Tuning a minibinder against a bacterial acyl-CoA thioesterase

The target is a bacterial acyl-CoA thioesterase: MSFEELVPESSYIVRFSDCDPFGHLNNARYIDYFINAREDHLRDTYDMDLADYAKEGLGWVVSGHDIVYVRPANYNERIVIRSSLIAMDANRLWVEMTMLNAEGTQLKAMLWSRFTPIDVRTGRRCEHPDSFIDSFKRLVLPQAAPGESLQERASRLAKALKAAEPAA

The starting minibinder is: MLEELDRYLRENFRRYLGDDFRIEAEELDDGSIKADVYYRDDKGRDAIARMIFSYRDGELSLDLQRRIQ

Modelled complex:
């Protein structure tokens, strides 16, 4: 397990059909980009195929999203999405996702998502098996501070992105 | 500050950074800490992770990390 696996990332091109008449990614489309990116990260970084878990009877539904929009993503712009597991227990996963410019220096949007495990055979809520918890607790990166709002976390990350740039 | 950073990294990231990492850190004007962590990756290569820390309610918090080498 490499250190980079705590915050996997991927890049995408903002597509014409997802934009408003001003050439900006529609606010409703941000969530599609984020969720597809999280699935890509699960597959490509963690070798997790959600279909394999479904064969064993375990799936997840989104039980909530919180999103902030900081800067527009433009038509035909290459953007970067990062994701991390920020908390986990028997009943929920909490995931933070960020959309950045191509250079990874400017925050465009941040999403906090809650996922609830379900028994795919019945469609009812269930608990994460202990084996799942034991396997994935090492990936928890608690980047949100206790009581911190999404807006506060986004501001803190934007500052950190600037601070991480090389000196001029 | 280096002792606190070293303790944080050993407690939270030892399995990724190994036992023999080195920290170069500076406090920035806004009170945040920029730390370059020199380590050997899981393939035996020399690597650098840039990390930004801040204090929240007296506790050290990792705001951002990225590999820069």
């Amino acid at each position: 397990m490499s250190f980079e696996e705590l915050v996997p990332e991927s890049s995408y091109i903002v597509r014409f059909s997802d934009c408003d008449p001003f050439g900006h990614l529609n606010n409703a489309r941000y969530i599609d980009y984020f969720i597809n990116a999280r699935e890509d990260h699960l597959r490509d970084t963690y070798d997790m195929d959600l279909a394999d878990y479904a064969k064993e009877g375990l799936g997840w539904v989104v039980s909530g999203h919180d999103i902030v929009y900081v800067r527009p993503a433009n038509y035909n712009e290459r953007i970067v999405i990062r994701s991390s597991l920020i908390a986990m227990d028997a009943n929920r996963l909490w995931v933070e996702m960020t959309m950045l410019n191509a250079e990874g220096t400017q925050l465009k949007a941040m999403l906090w998502s809650r996922f609830t495990p379900i028994d795919v055979r019945t469609g009812r809520r269930c608990e994460h098996p202990d084996s799942f918890i034991d396997s994935f607790k090492r990936l928890v990166l608690p980047q949100a501070a206790p009581g911190e709002s999404l807006q506060e976390r986004a501001s803190r990350l934007a500052k950190a992105l600037k601070a991480a740039e090389p000196a001029a | 500050m280096l002792e606190e950073l070293d303790r944080y990294l050993r407690e939270n990231f030892r399995r990724y950074l190994g036992d023999d990492f080195r920290i170069e850190a500076e406090e920035l004007d806004d009170g945040s800490i920029k730390a370059d962590v020199y380590y050997r990756d899981d393939k035996g290569r020399d690597a650098i992770a840039r990390m930004i820390f801040s204090y929240r309610d007296g506790e050290l918090s990792l705001d951002l990390q990225r590999r820069i080498q």

All structures and binding outcomes here are computer predictions, not laboratory measurements.

Q: What happens on changing the binder's aspartate 63 to asparagine?

A: The substitution is expected to reduce affinity. On the fourth strand, Asp63 forms a salt bridge with the target's Arg156. Asparagine keeps the packing and a backbone hydrogen bond to target Arg153, but offers Arg156 a neutral hydrogen bond, so the charge probably matters.

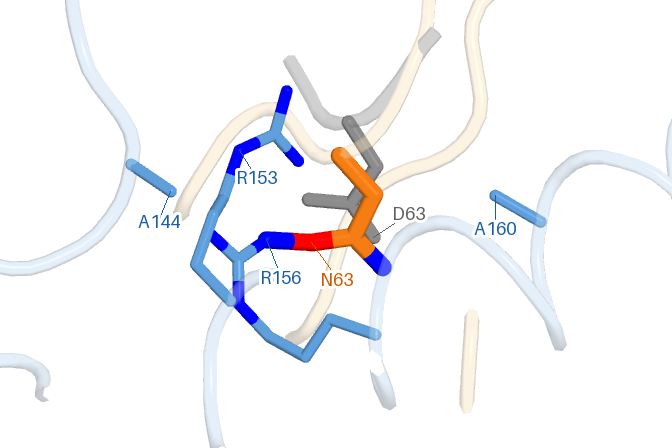
Aspartate 63 to asparagine near target Arg153 and Arg156, with the old side chain gray, the new one orange and the target blue. In every panel, a dashed line is a polar contact in that particular model; only those that persist from model to model count as bonds in the text.

Q: How about isoleucine 52 to leucine?

A: This mutant is a far poorer predicted binder. Ile52, on the third strand, rests against the target's helical Ala160, Ala163 and Ala164. With leucine, no reliable binding arrangement emerges. Isoleucine branches nearer the backbone, which may suit both the strand and this shallow surface.

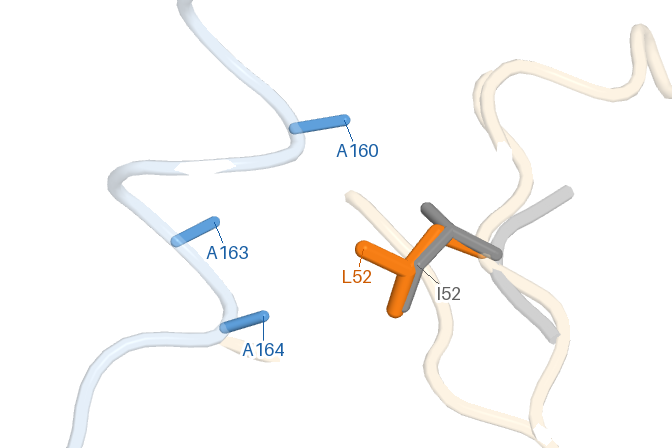
Isoleucine 52 to leucine beside target Ala160, Ala163 and Ala164.

Q: What does glutamine 65 to leucine do?

A: It is expected to enhance affinity, and becomes the running best. Both residues touch the target's Phe3 from the fourth strand, but greasy leucine is plausibly the better partner for an aromatic ring. Its backbone also gains a hydrogen bond to target Arg82.

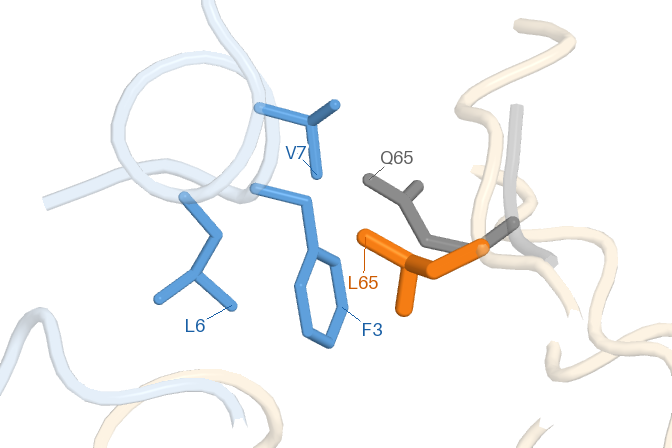
Glutamine 65 to leucine near target Phe3, Leu6 and Val7.

Q: And serine 61 to isoleucine, on the same strand?

A: The change is predicted to be helpful and joins Leu65 in the running best. Serine only grazes the target's Arg156, whereas isoleucine reaches Ala145 in a target loop. That nonpolar contact seems to outweigh a lost hydrogen bond between binder Arg15 and the backbone of target Arg138.

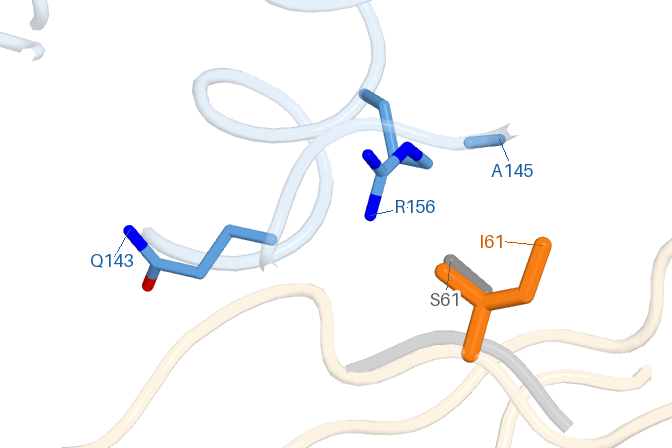
Serine 61 to isoleucine near target Gln143, Ala145 and Arg156.

Q: What follows from arginine 56 to glutamate?

A: This is predicted to be harmful. From the third strand, Arg56 lies against the target's Ala145 and pairs with its Glu148. Glutamate holds no lasting contact, perhaps because it is shorter and repelled by Glu148.

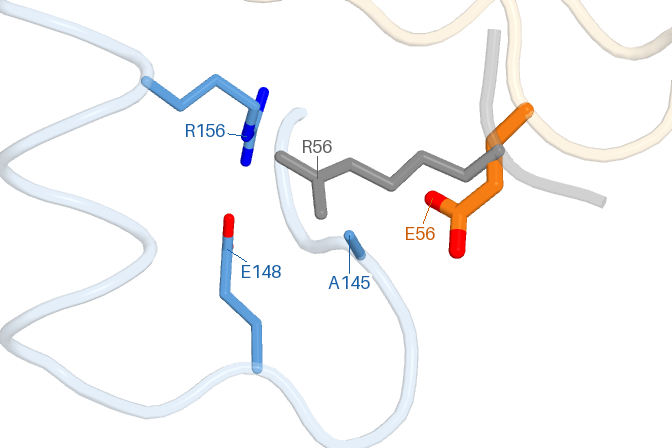
Arginine 56 to glutamate near target Ala145, Glu148 and Arg156.

Q: How does leucine 64 to aspartate fare?

A: It gives a poorer predicted binder. Leu64, on the fourth strand, covers the target's Leu157, Ala160 and Leu161. Aspartate keeps Leu157 and gains a salt bridge to target Arg82, while binder Arg50 lets go of target Ala164. The ion pair apparently cannot replace the hydrophobic cover.

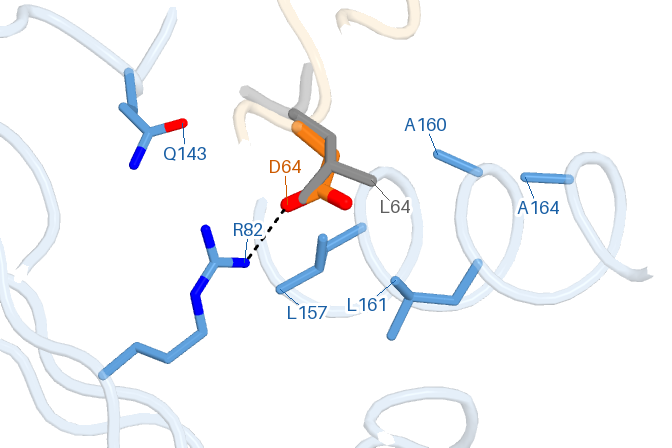
Leucine 64 to aspartate among target Arg82, Leu157, Ala160 and Leu161.

Q: What about leucine 65 to proline?

A: Affinity is expected to fall sharply. Leucine sits against the target's Phe3, but the proline mutant has no dependable modelled placement. Proline lacks a backbone amide hydrogen and restricts the chain, so it probably distorts the strand.

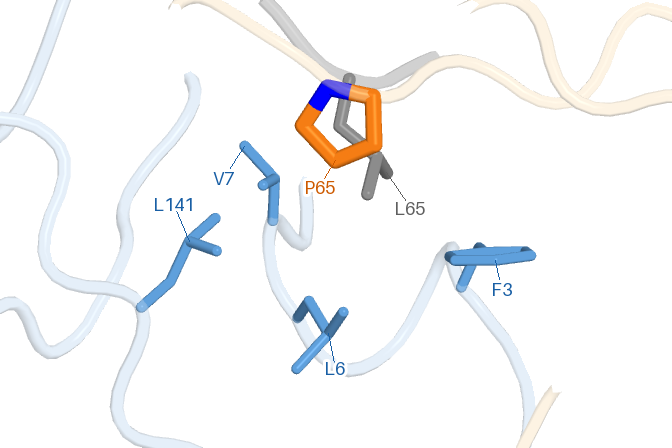
Leucine 65 to proline near target Phe3, Leu6 and Val7.

Q: What is the effect of tyrosine 39 to alanine?

A: It is predicted to be harmless, though no gain, so tyrosine stays. Alanine loses this second-strand position's contact with the target's Phe3. Meanwhile, binder Tyr8, Asn12 and Phe13 pick up contacts with target Pro142, which may compensate.

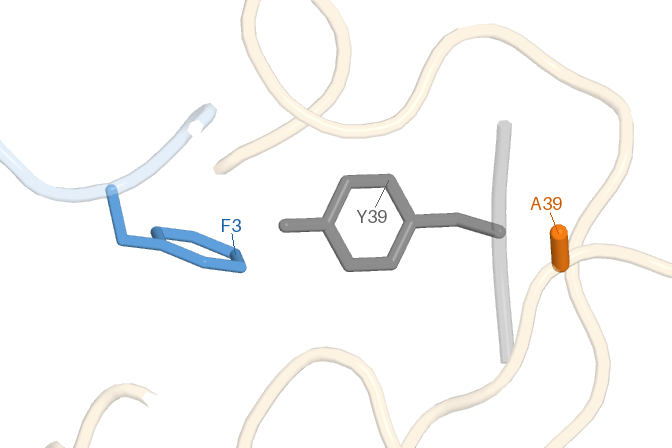
Tyrosine 39 to alanine beside target Phe3.

Q: Next, what of leucine 62 to serine?

A: This is predicted to be very harmful. Serine preserves the fourth strand's backbone hydrogen bond to the target's Arg156 but loses leucine's packing against target Leu141. Binder Phe13 also slips off target Leu6, suggesting that Leu62 supports a wider hydrophobic cluster.

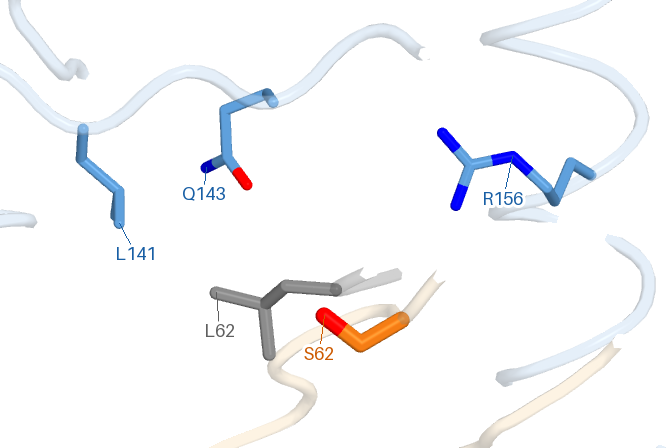
Leucine 62 to serine near target Leu141, Gln143 and Arg156.

Q: How does leucine 28 to isoleucine compare?

A: Predicted affinity is about the same, and leucine is kept. On the first strand, Leu28 leans on the target's Ala163, which isoleucine merely brushes. Close packing here seems to contribute little.

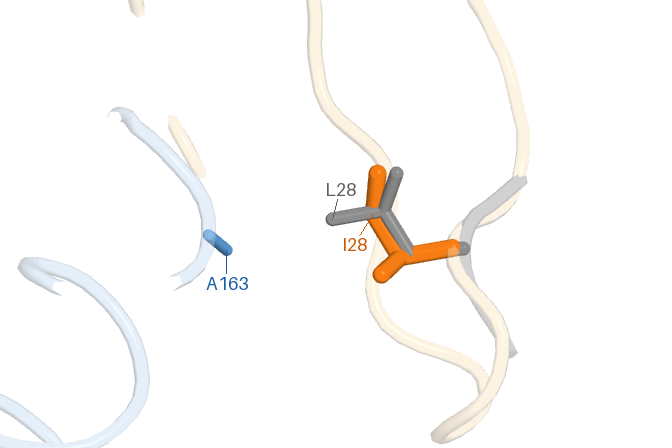
Leucine 28 to isoleucine beside target Ala163.

Q: What happens with arginine 56 to isoleucine?

A: The mutant is a better predicted binder and becomes the running best. Isoleucine gives up the salt bridge to the target's Glu148, keeps the contact with Ala145 and adds packing against target Arg156. Taken with the glutamate mutant, this suggests that nonpolar contact counts for more here than charge pairing.

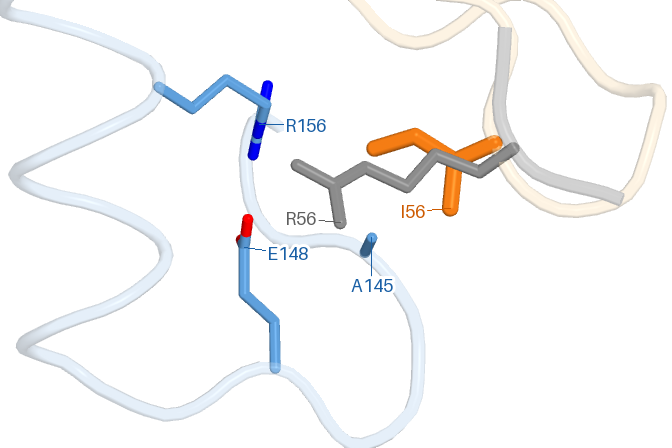
Arginine 56 to isoleucine near target Ala145, Glu148 and Arg156.

Q: And isoleucine 61 to valine?

A: This is predicted to be neutral, so isoleucine remains. In the running best, Ile61 now just skims the target's Gln143 and Arg156, while valine settles against target Ala145. Either branched, nonpolar side chain appears to serve.

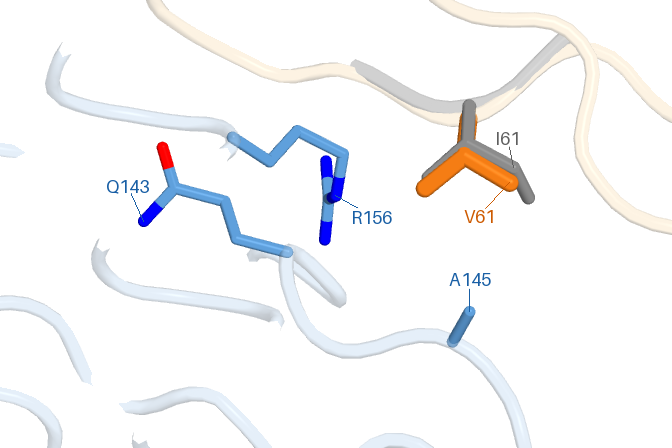
Isoleucine 61 to valine near target Gln143, Ala145 and Arg156.

Q: What does leucine 64 to valine do?

A: It is expected to reduce affinity. Valine still meets the target's Leu157 and Ala160 but falls short of Leu161, as aspartate did. The position seems to need leucine's reach as well as its hydrophobicity.

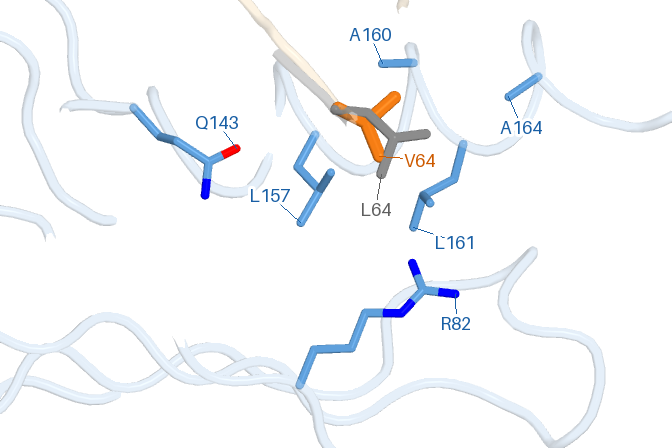
Leucine 64 to valine among target Leu157, Ala160 and Leu161.

Q: How about arginine 50 to methionine?

A: Predicted binding hardly moves, and arginine stays. Methionine keeps this third-strand position against the target's Ala164 but loses the hydrogen bond to its backbone. That bond may be dispensable, or offset by a new salt bridge between binder Asp30 and target Lys159.

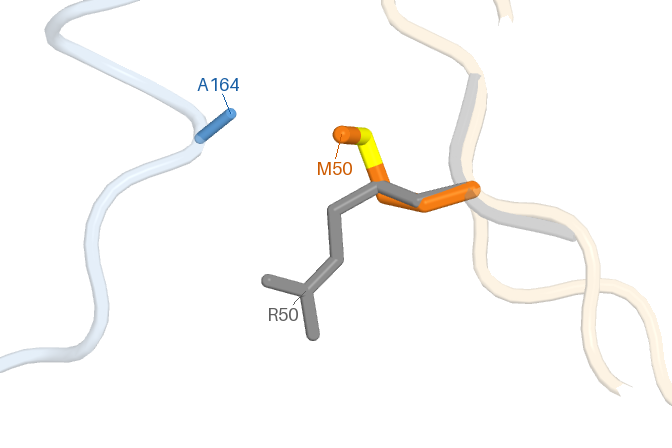
Arginine 50 to methionine beside target Ala164.

Q: What comes of aspartate 42 to asparagine?

A: It is predicted to be harmless but no improvement, and is not kept. From a binder loop, Asp42 hydrogen bonds to the backbone of the target's Met1, which asparagine scarcely contacts. Chain ends are often mobile, so this bond may be worth little.

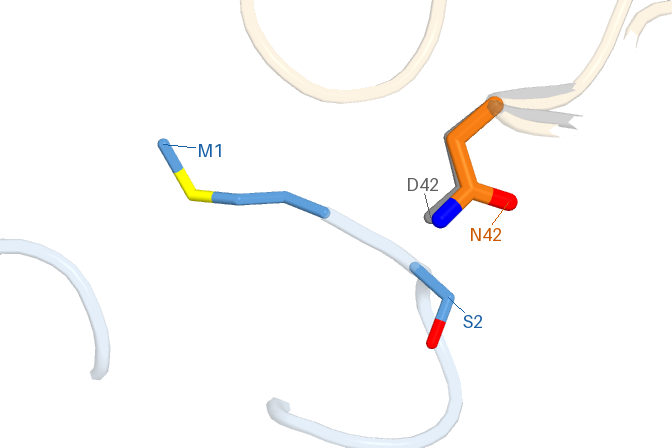
Aspartate 42 to asparagine near target Met1 and Ser2.

Q: What about lysine 34 to asparagine?

A: The result is a poorer predicted binder. Lys34, on the second strand, only just reaches the target's Ala163, and asparagine makes no stable contact. So faint a touch explains little, but binder Leu28 and Ile52 also lose Ala163, hinting at an indirect effect.

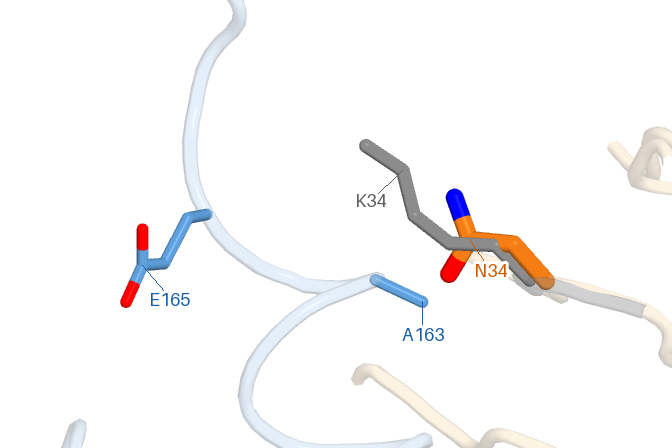
Lysine 34 to asparagine near target Ala163 and Glu165.

Q: How does phenylalanine 13 to serine fare?

A: Affinity is expected to stay about level, and phenylalanine is retained. From the binder's helix, Phe13 touches the target's Phe3, Leu6 and Leu141, while serine keeps only Phe3. New hydrogen bonds, from binder Tyr39 to target Glu4 and binder Asp42 to target Ser2, may make up the difference.

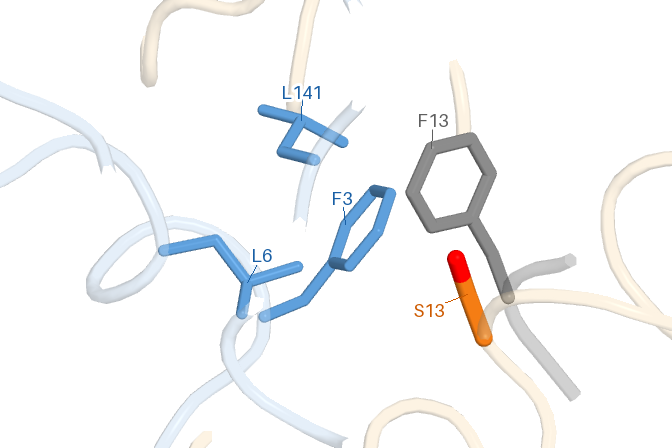
Phenylalanine 13 to serine near target Phe3, Leu6 and Leu141.

Q: And glutamine 69 to serine?

A: This is predicted to make no real difference, so glutamine stays. At the binder's C-terminus, neither side chain holds a contact with the target.

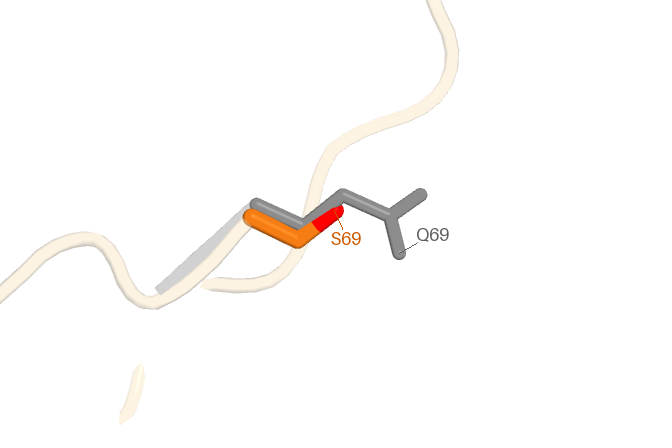
Glutamine 69 to serine, with no target residue close enough to draw.

The best design overall carries glutamine 65 to leucine, serine 61 to isoleucine and arginine 56 to isoleucine. It is a far better predicted binder than the start, with a confidently modelled interface.

Its sequence is: MLEELDRYLRENFRRYLGDDFRIEAEELDDGSIKADVYYRDDKGRDAIARMIFSYIDGELILDLLRRIQ

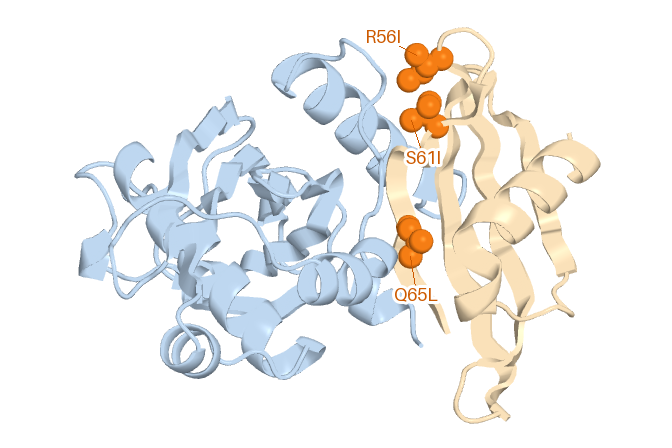
The final complex, with the target pale blue, the binder pale orange and the substituted side chains as orange spheres.

For this target, the predictions favor hydrophobic side chains of the right shape on the binder's third and fourth strands. Ile52 and Leu64 cover the target helix from Leu157 to Ala164, Leu62 meets target Leu141, and Leu65 meets target Phe3. Near the target's Ala145 and Arg156, they favor isoleucine at binder position 56 and isoleucine or valine at 61, with negatively charged Asp63 pairing with Arg156.

Binder Lys34 is worth keeping, though its role is unclear. Binder positions 13, 28, 39, 42, 50 and 69 each tolerate the substitution tried, even where contacts are lost. The predictions argue against smaller or polar residues at 62 and 64, glutamate at 56, removing the charge at 63, and especially proline at 65 or leucine at 52.